The target is the cell division protein ZapA from an Acidobacteriota bacterium: MDNHSHAVNVKIYNHSYSIRANDGNAERAQRLADLVDQRMREIAVGALTSDTLKIAILAALHIADELDKANSRYDELNQQIASKSSELAEMLDQAIKTAK
The starting binder is an antibody Fv, with heavy-chain (HC) and light-chain (LC) variable domains, each numbered sequentially from its first residue: VH: QVQLVQSGAEVKKPGSSVKVSCKASGYTFSSYFIHWVRQAPGQGLEWMGWILPLLDVPQYNEKFKGRVTITADKSTSTAYMELSSLRSEDTAVYYCARGFTTFDYWGQGTTVTVSS VL: DIQMTQSPSSLSASVGDRVTITCKASQNIKGNLAWYQQKPGKAPKSLISSASILQSGVPSRFSGSGSGTDFTLTISSLQPEDFATYFCQQDRKYPFTFGQGTKVEIK

The predicted pose of the binder on its target:
């Protein structure tokens, strides 16, 4: 059957899937699939189960944890930037007053 | 009020097994990973493995795979760690700990002494 | 396995001192590092997760920094209750591993 859609073939935990990709997104889709595959294989190394659904759930939990950690680090960095900006503004204001 | 209460100290002979319990309270037991971490006298910490009770799936540090069994009983909110074929170098304090990848609550520890 | 190396192994300090403990990973662990405090005969206590996120109830004199392979725990003004052993832990890759510990003693 001819398929006129632009499809990306990815392999996740020994299974192949066809995922439709818009222009410029094929490389990204492959990279995300590789991330999921890698996490599932890392979980599977030490786990005593062949249940692929359980392995996928555990992999999803670890990916979600890393996302949450990244968001938390982002929020802390934003707070530090805001604090340093205020400190710099105060230092500059004081320097201007002294130069007069 | 998250609590992890472990079973009492044990003295074991080489070649035997030990099973340590960890009773959880103050949270939804099935939804959190329980880890087992041990500490030999005067030494650092060593991660042994975890279980997610909801899925009943354990994962083990390869160092202990084949000798360690981690289980959970959701009806009693209790996790267990059994270490078999004990050796003198297995003498340690064994901790259970709650957390996903880092450990926010710890049990009080269970001293296991392996001696002839 | 990812090896975690702490420096120094022990240190002596006075109340009020600024104390710095370092932890080095054998490979890139991004920000996946936690710090624990342990007093003799007690279970470890969580201080910091994700390299820099202070845990609930931990005094603000504790701070963490770093990413990649090099990480630092800082106590800005050491208090009597801070004399303990401190451990780092990586949570990037199984098996999770700990540094060998840094004992902070009163001078």
């Amino acid at each position: 059957m001819d398929n006129h859609s632009h499809a990306v073939n990815v392999k996740i935990y020994n299974h192949s899937y066809s995922i439709r990709a818009n222009d410029g997104n094929a490389e990204r889709a492959q990279r995300l699939a590789d991330l999921v595959d890698q996490r599932m294989r890392e979980i599977a190394v030490g786990a005593l189960t062949s249940d692929t659904l359980k392995i996928a759930i555990l992999a999803a939990l670890h990916i979600a944890d890393e996302l949450d950690k990244a968001n938390s680090r982002y929020d802390e960095l934003n707070q530090q930037i805001a604090s340093k900006s205020s400190e710099l503004a105060e230092m500059l204001d004081q320097a201007i007053k002294t130069a007069k | 009020q998250v609590q992890l209460v472990q079973s009492g100290a044990e003295v074991k002979k080489p070649g035997s097994s030990v099973k340590v319990s960890c009773k959880a309270s103050g949270y939804t037991f099935s939804s959190y990973f329980i880890h087992w971490v041990r500490q030999a006298p005067g030494q650092g910490l060593e991660w042994m493995g975890w279980i997610l009770p909801l899925l009943d799936v354990p994962q083990y540090n390869e160092k202990f795979k084949g000798r360690v069994t981690i289980t959970a009983d959701k009806s009693t909110s209790t996790a267990y760690m059994e270490l078999s074929s004990l050796r003198s170098e297995d003498t340690a304090v064994y901790y259970c700990a709650r957390g996903f990848t880092t450990f926010d609550y710890w049990g009080q520890g269970t001293t296991v002494t392996v001696s002839s | 396995d990812i090896q975690m190396t702490q420096s120094p192994s022990s240190l002596s300090a006075s109340v009020g001192d600024r104390v710095t403990i370092t932890c080095k990973a054998s490979q890139n662990i991004k920000g996946n590092l936690a710090w624990y405090q342990q007093k003799p005969g007690k279970a470890p206590k969580s201080l910091i997760s994700s390299a820099s996120i202070l845990q609930s109830g931990v005094p603000s004199r504790f701070s963490g920094s770093g990413s990649g392979t090099d990480f630092t725990l800082t106590i800005s003004s050491l208090q009597p209750e801070d004399f303990a052993t401190y451990f780092c832990q990586q949570d990037r890759k199984y098996p999770f591993t700990f540094g060998q510990g840094t004992k902070v003693e009163i001078k």
Nothing here was tested at the bench; the structures are modelled, and every effect on binding is a model's prediction.

I'm curious, and would appreciate your insight, about whether L55→Y plus P58→R, both in CDR-H2 of the HC, leaves the target bound more firmly than the starting design does.

Prediction: No, less firmly. In the starting design, HC L55 packs on target I57 and L58 while its backbone hydrogen-bonds to target K54, and HC P58 pairs backbone to backbone with target L48. The mutant's pose is too uncertain to show what replaces these contacts. One inference is that tyrosine is too bulky for leucine's place, but the two substitutions were not separated. The starting design remains the best design so far.

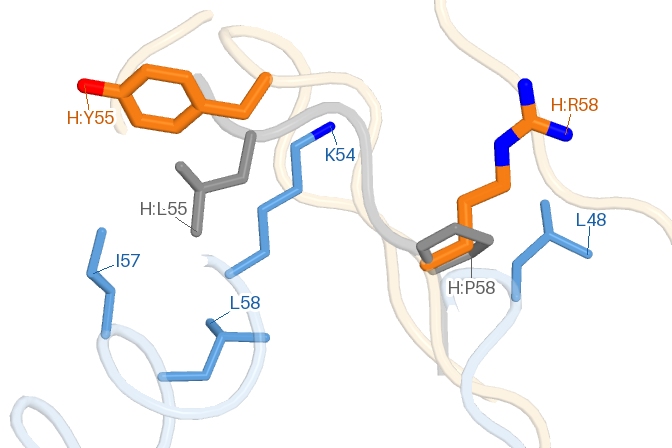
Close-up of HC L55→Y and P58→R with target L48, K54, I57 and L58; the old side chains are gray, the new ones orange and the target's residues blue. Dashes in these pictures mark polar contacts in a single prediction; the text follows the consensus of the predictions, so the two can differ.

Does the mutant with HC F100→Y (CDR-H3) and LC N32→E (CDR-L1) weaken or strengthen the association of the binder with the target?

Prediction: Weakens it, by a large margin. HC F100 packs on target L61, H62 and D65, while LC N32 only grazes target E66 and K69. The new side chains cannot be placed with confidence, so the contacts don't explain the drop. The added negative charge near target E66 may contribute, though that is an inference and K69 is close by too. The best design so far is unchanged.

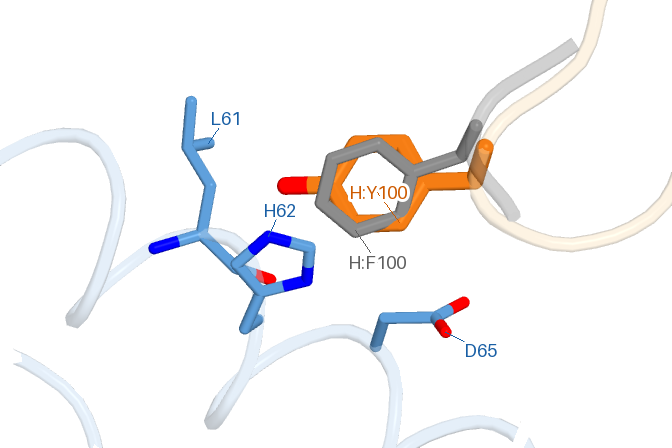
Close-up of HC F100→Y with target L61, H62 and D65.

Explain how V57→I, in CDR-H2 of the HC, changes binding to the target.

Prediction: It erodes binding. HC V57 packs on target T49, K54 and L58, where a loop meets a helix. Isoleucine is just as greasy but slightly larger, and the model finds no reliable pose for it. Perhaps the space here is already full, which would make even a small increase in size costly. The substitution is not kept.

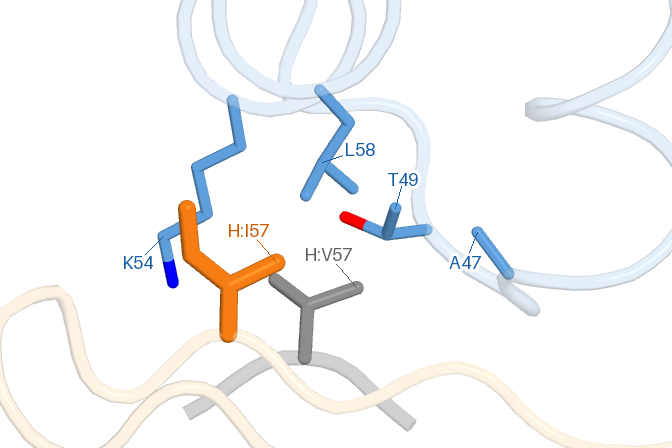
Close-up of HC V57→I with target A47, T49, K54 and L58.

Would L52→Y, also in CDR-H2 of the HC, hurt how this binder sticks to the target?

Prediction: No, it should help, actually. HC L52 makes only slight contact with target L58 and L61, two greasy helix residues. Tyrosine packs properly on L61. A likely reason is that its larger aromatic ring covers more of that greasy surface. This mutant becomes the best design so far, and HC Y52 is carried forward.

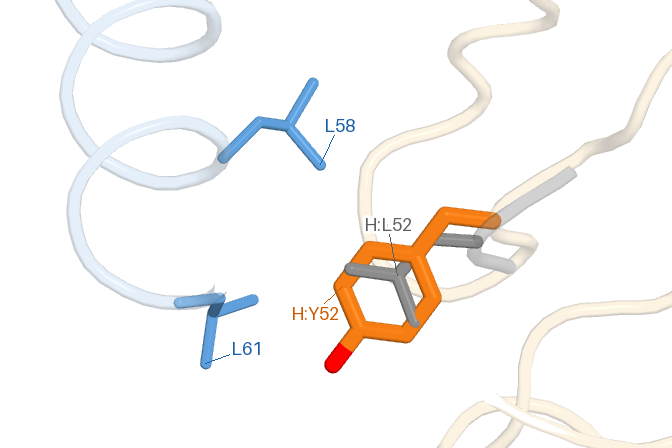
Close-up of HC L52→Y with target L58 and L61.

Could I trouble you to assess whether HC V57→I and P58→T, neighbors in CDR-H2, together make this a better or a worse binder?

Prediction: A worse binder. HC I57 still packs on target T49, K54 and L58, as valine does. HC T58 loses proline's backbone pairing with target L48 and lies only lightly against G46, A47 and L48. Elsewhere, LC I53 gains packing on target S72. The extra bulk at 57 may again be a burden, since V57→I also lowered the prediction alone, but this pair doesn't settle the blame. The best design so far stands.

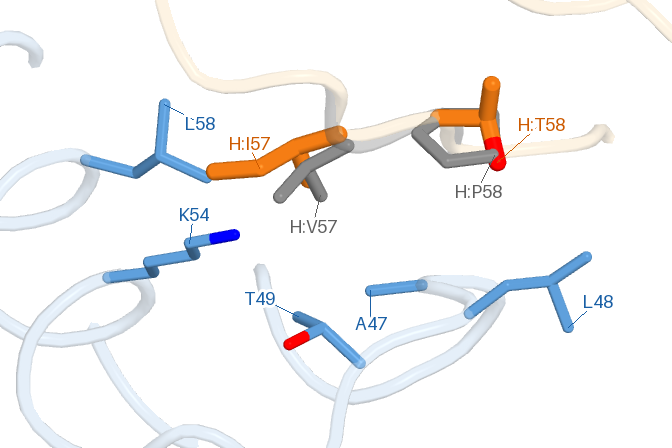
Close-up of HC V57→I and P58→T with target A47, L48, T49, K54 and L58.

I'm curious whether S50→L, in CDR-L2 of the LC, leaves the target bound more firmly than the best design so far does.

Prediction: No, just as firmly. LC S50 sits loosely near target K69 and R73, and leucine packs on both. HC Y52 also gains packing on target L58. Against that, LC R92 loses its salt bridge with target E66, along with its uneasy closeness to target R39. The gains and losses may roughly cancel. The substitution is not adopted.

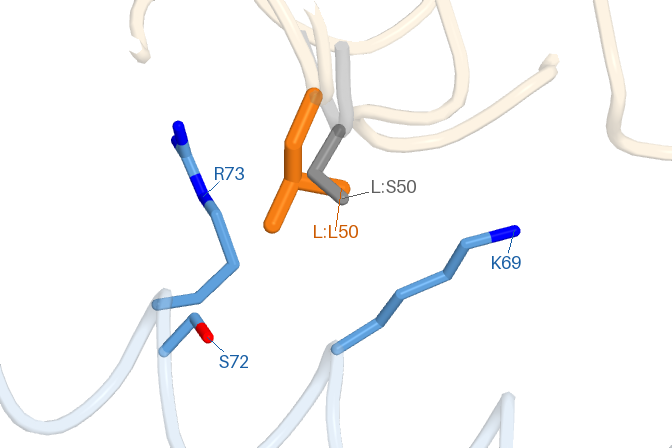
Close-up of LC S50→L with target K69, S72 and R73.

Does combining HC P58→F (CDR-H2) with LC R92→V (CDR-L3) weaken or strengthen the binder's association with the target?

Prediction: Weakens it. HC F58 still packs on target L48 but gives up the backbone pairing there. Nearby, HC Q59 loses its hydrogen bond to the backbone of target I43 and its packing on A47, and HC Y60 loses its backbone pairing with G46. LC V92 has no charge, so the salt bridge with target E66 disappears. That lost charge pair is one plausible cause, but the two substitutions can't be told apart here. The best design so far stays put.

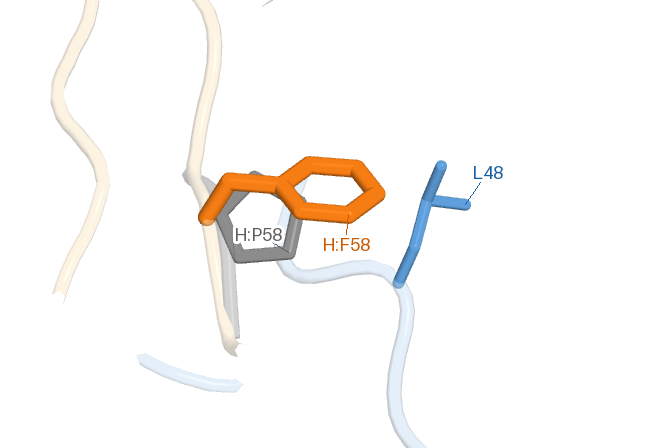
Close-up of HC P58→F with target L48.

Explain how P58→E, in CDR-H2 of the HC, changes binding to the target.

Prediction: It leaves binding as is. HC E58 keeps the backbone pairing with target L48 but no longer packs on that residue. HC Y52 picks up packing on target L58, which may offset the loss. With no predicted gain, proline stays in the best design so far.

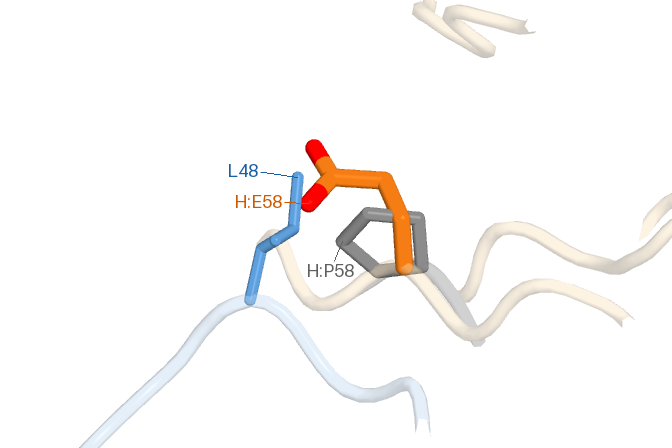
Close-up of HC P58→E with target L48.

Would T101→K, in CDR-H3 of the HC, hurt how this binder sticks to the target?

Prediction: No, likely no real effect. HC T101 hydrogen-bonds to target K69. Lysine instead forms salt bridges with target D65 and E66 and packs on H62 and D65, yet it also brings its positive charge close to K69. LC N32 gains a hydrogen bond to K69. Attraction to the acids may be balanced by repulsion from the target's lysine. Threonine is retained.

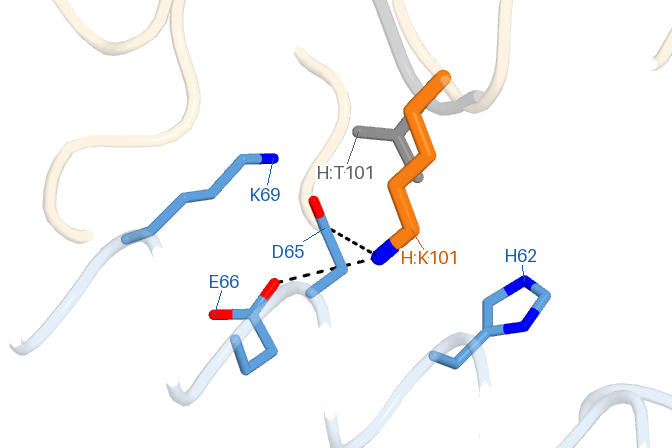
Close-up of HC T101→K with target H62, D65, E66 and K69.

Could I trouble you to assess whether HC P58→T (CDR-H2) with LC Y94→H (CDR-L3) makes a better or a worse binder?

Prediction: Neither; it stays comparable. HC T58 keeps the backbone pairing with target L48 but not the packing. LC Y94 had packed on and hydrogen-bonded to target H62, and histidine holds no steady contact. HC Q59 and Y60 also lose their links to target I43, A47 and G46, while HC L55 gains packing on K54 and LC I53 on S72. Those two gains may compensate, though the contacts don't clearly explain the even result. The mutant is not carried forward.

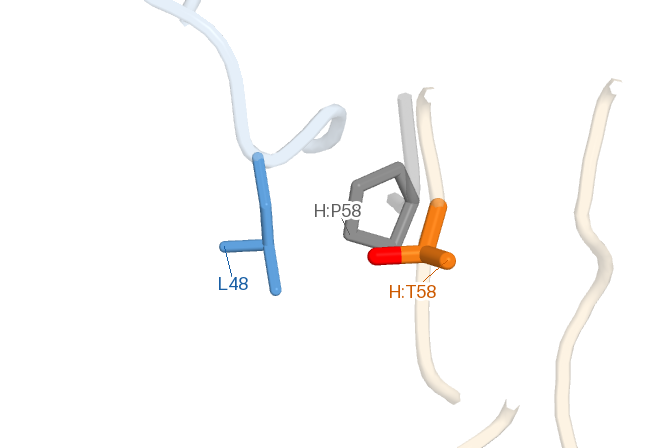
Close-up of HC P58→T with target L48.

Do HC P58→A (CDR-H2) and F100→Q (CDR-H3) together leave the target bound more firmly than the best design so far does?

Prediction: No, just as firmly. HC A58 only skims target G46, A47 and L48, without the backbone pairing. HC Q100 gives up packing on target L61 and H62, keeps it on D65, and its side chain hydrogen-bonds to the backbone of L61. HC T101 gains a hydrogen bond to target D65, and HC Y52 packs on L58. New polar contacts may make up for lost greasy ones. The best design so far is retained.

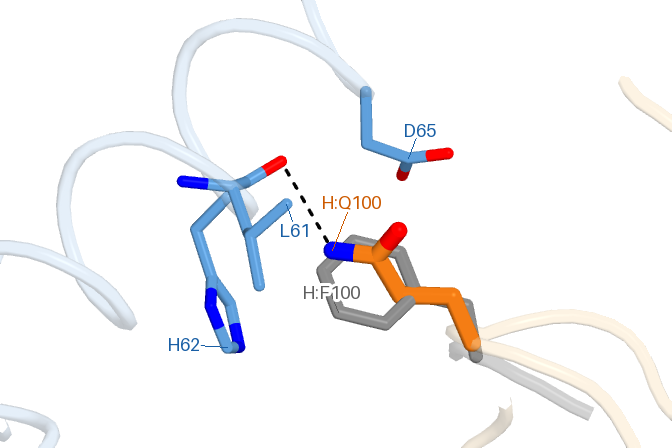
Close-up of HC F100→Q with target L61, H62 and D65.

Does the mutant with P58→F alone, in CDR-H2 of the HC, weaken or strengthen the binder's association with the target?

Prediction: Weakens it. HC F58 makes only slight contact with target L48 and loses the backbone pairing. HC Q59's hydrogen bond to the backbone of target I43 goes, as does HC Y60's pairing with G46. Those neighboring losses also appeared in the comparable P58→T mutant, so they don't explain the drop by themselves. A bulky aromatic side chain may simply suit this spot poorly. Proline stays.

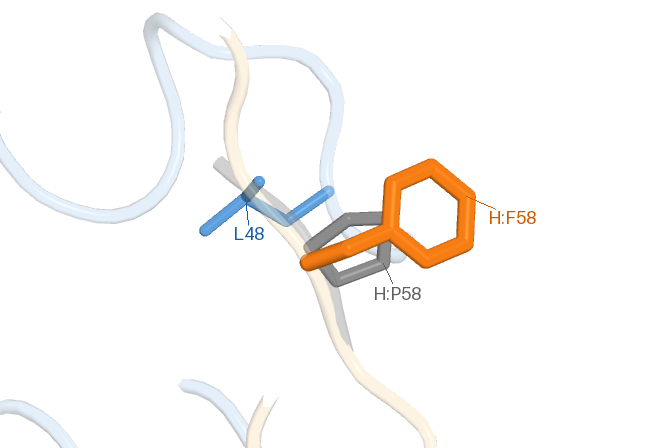
Close-up of HC P58→F with target L48.

Explain how HC L55→F (CDR-H2) together with LC Y94→F (CDR-L3) changes binding to the target.

Prediction: It erodes binding badly. HC F55 keeps the backbone hydrogen bond to target K54 and packs on K54, I57 and L58, so its own contacts look sound. However, HC W50 loses its packing on target L58. LC F94, lacking tyrosine's hydroxyl, loses the hydrogen bond to target H62, and its packing there goes too. The larger ring at 55 may crowd its surroundings, but the contacts don't fully account for so large a drop, and neither substitution was isolated. Neither is kept.

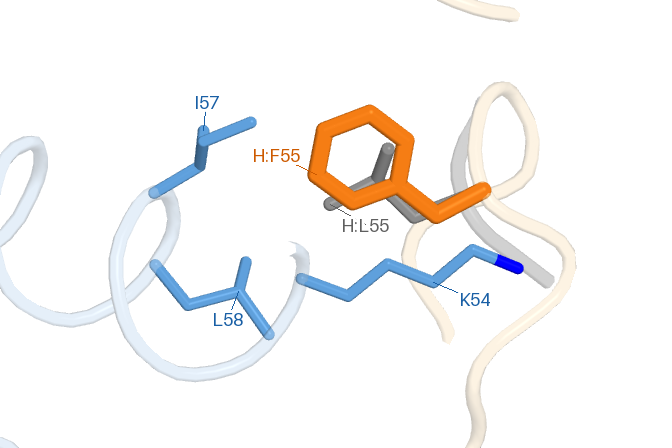
Close-up of HC L55→F with target K54, I57 and L58.

Would HC Q59→K (CDR-H2) combined with LC S50→N (CDR-L2) hurt how this binder sticks to the target?

Prediction: No, it should help. HC Q59's side chain hydrogen-bonds to the backbone of target E42 and I43; lysine's does the same and adds V45, still packing on A47 but no longer on G46. LC S50 barely meets target K69 and R73, whereas asparagine hydrogen-bonds to K69's backbone and to R73, and packs on K69. HC Y60 loses its packing on target L48. The likely benefit is more polar contact, with the credit shared. Both substitutions join the best design so far.

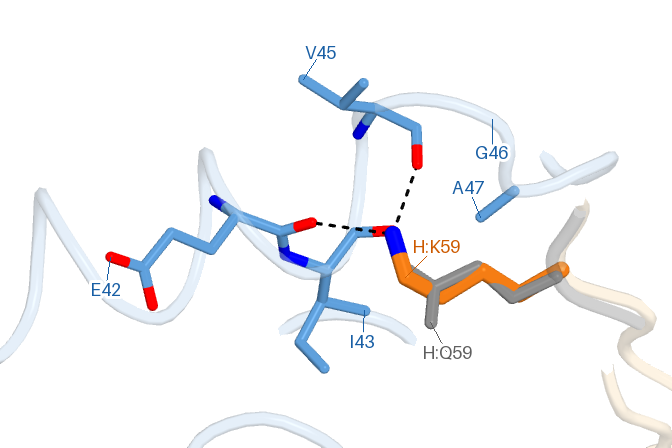
Close-up of HC Q59→K with target E42, I43, V45, G46 and A47.

Could I trouble you to assess whether HC F100→M (CDR-H3) plus LC S52→L (CDR-L2) makes a better or a worse binder?

Prediction: A better binder. HC M100 packs on the same target residues as phenylalanine: L61, H62 and D65. LC S52 had a hydrogen bond to target E76; leucine instead packs on R73, E76 and L77. HC F33 also gains packing on target H62. Broader greasy contact may be the reason, though the pair can't be split. Both substitutions enter the best design so far.

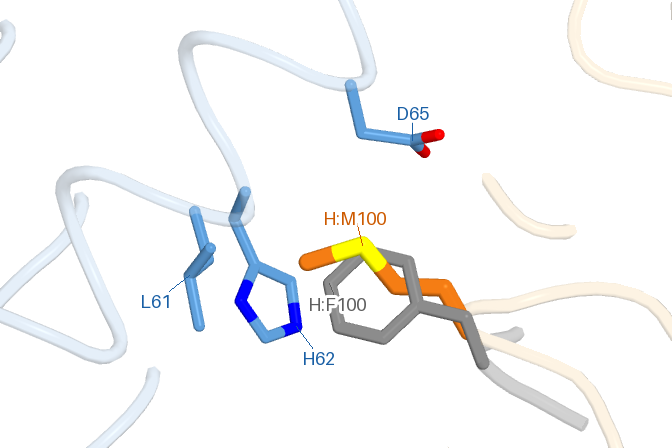
Close-up of HC F100→M with target L61, H62 and D65.

I'd appreciate your insight: does Y52→R, in CDR-H2 of the HC, leave the target bound more firmly than the best design so far does?

Prediction: No, far less firmly. HC Y52 packs on target L58 and L61. Arginine has no dependable pose, so its contacts can't be read. The plain inference is that a charged side chain is a poor replacement for an aromatic one against two leucines. Tyrosine remains.

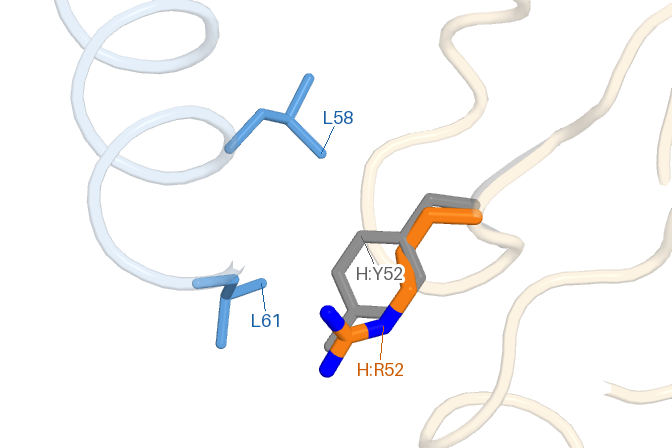
Close-up of HC Y52→R, laid onto the earlier design's pose, with target L58 and L61.

Does A51→M, in CDR-L2 of the LC, weaken or strengthen the association of the binder with the target?

Prediction: Does neither. LC A51 has no steady contact with the target, and methionine only brushes R73. Meanwhile, neighboring LC L52 loses its packing on that same arginine. One weak contact seems to replace another, which fits the flat result. Alanine stays.

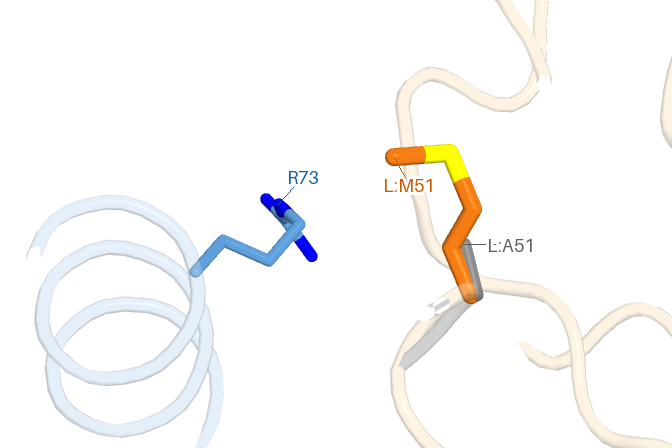
Close-up of LC A51→M with target R73.

Which design is the best overall?

Prediction: The one carrying HC L52→Y, Q59→K and F100→M with LC S50→N and S52→L, which is expected to bind far better than the starting design: VH: QVQLVQSGAEVKKPGSSVKVSCKASGYTFSSYFIHWVRQAPGQGLEWMGWIYPLLDVPKYNEKFKGRVTITADKSTSTAYMELSSLRSEDTAVYYCARGMTTFDYWGQGTTVTVSS VL: DIQMTQSPSSLSASVGDRVTITCKASQNIKGNLAWYQQKPGKAPKSLISNALILQSGVPSRFSGSGSGTDFTLTISSLQPEDFATYFCQQDRKYPFTFGQGTKVEIK

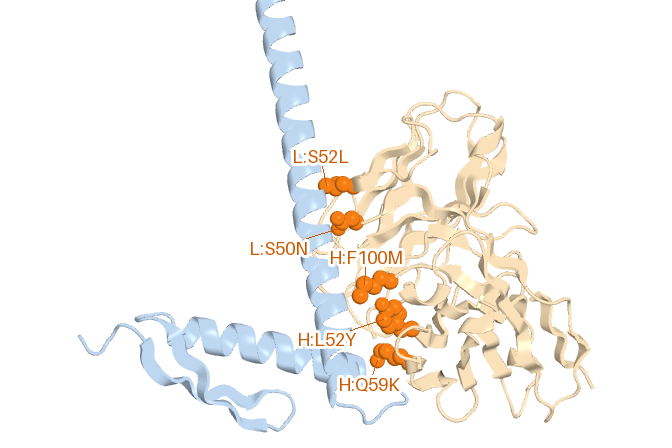
The whole final complex, with the target pale blue, the binder pale orange and the side chains that differ from the start shown as orange spheres.

So what does this target want from a binder?

Prediction: The models favor a greasy center with polar contacts around it. Target L58 and L61 form that center, met by HC F33, W50, Y52, L55, V57 and M100. At HC 52 an aromatic side chain is favored and a charged one strongly disfavored. At HC 55 leucine is the safest choice, since both larger aromatics came with losses, though always beside another substitution. Valine is preferred at HC 57, where isoleucine lost alone and in a pair. HC 100 is less clear: methionine and glutamine did well or held even, and tyrosine fared badly, each with a partner.

Along the target's loop, HC 59 favors a long polar side chain that reaches backbone, with lysine ahead of glutamine in a paired test. HC 58 tolerates glutamate, but phenylalanine is best avoided.

On the light-chain side, asparagine at LC 50 and leucine at LC 52 appear in improved pairs, near target K69, R73, E76 and L77. Charges should be complementary: LC D91 faces target K69 and LC R92 faces target E66, although losing the latter pair was not always costly. New contacts alone are no guarantee, because several mutants gained some and came out no better.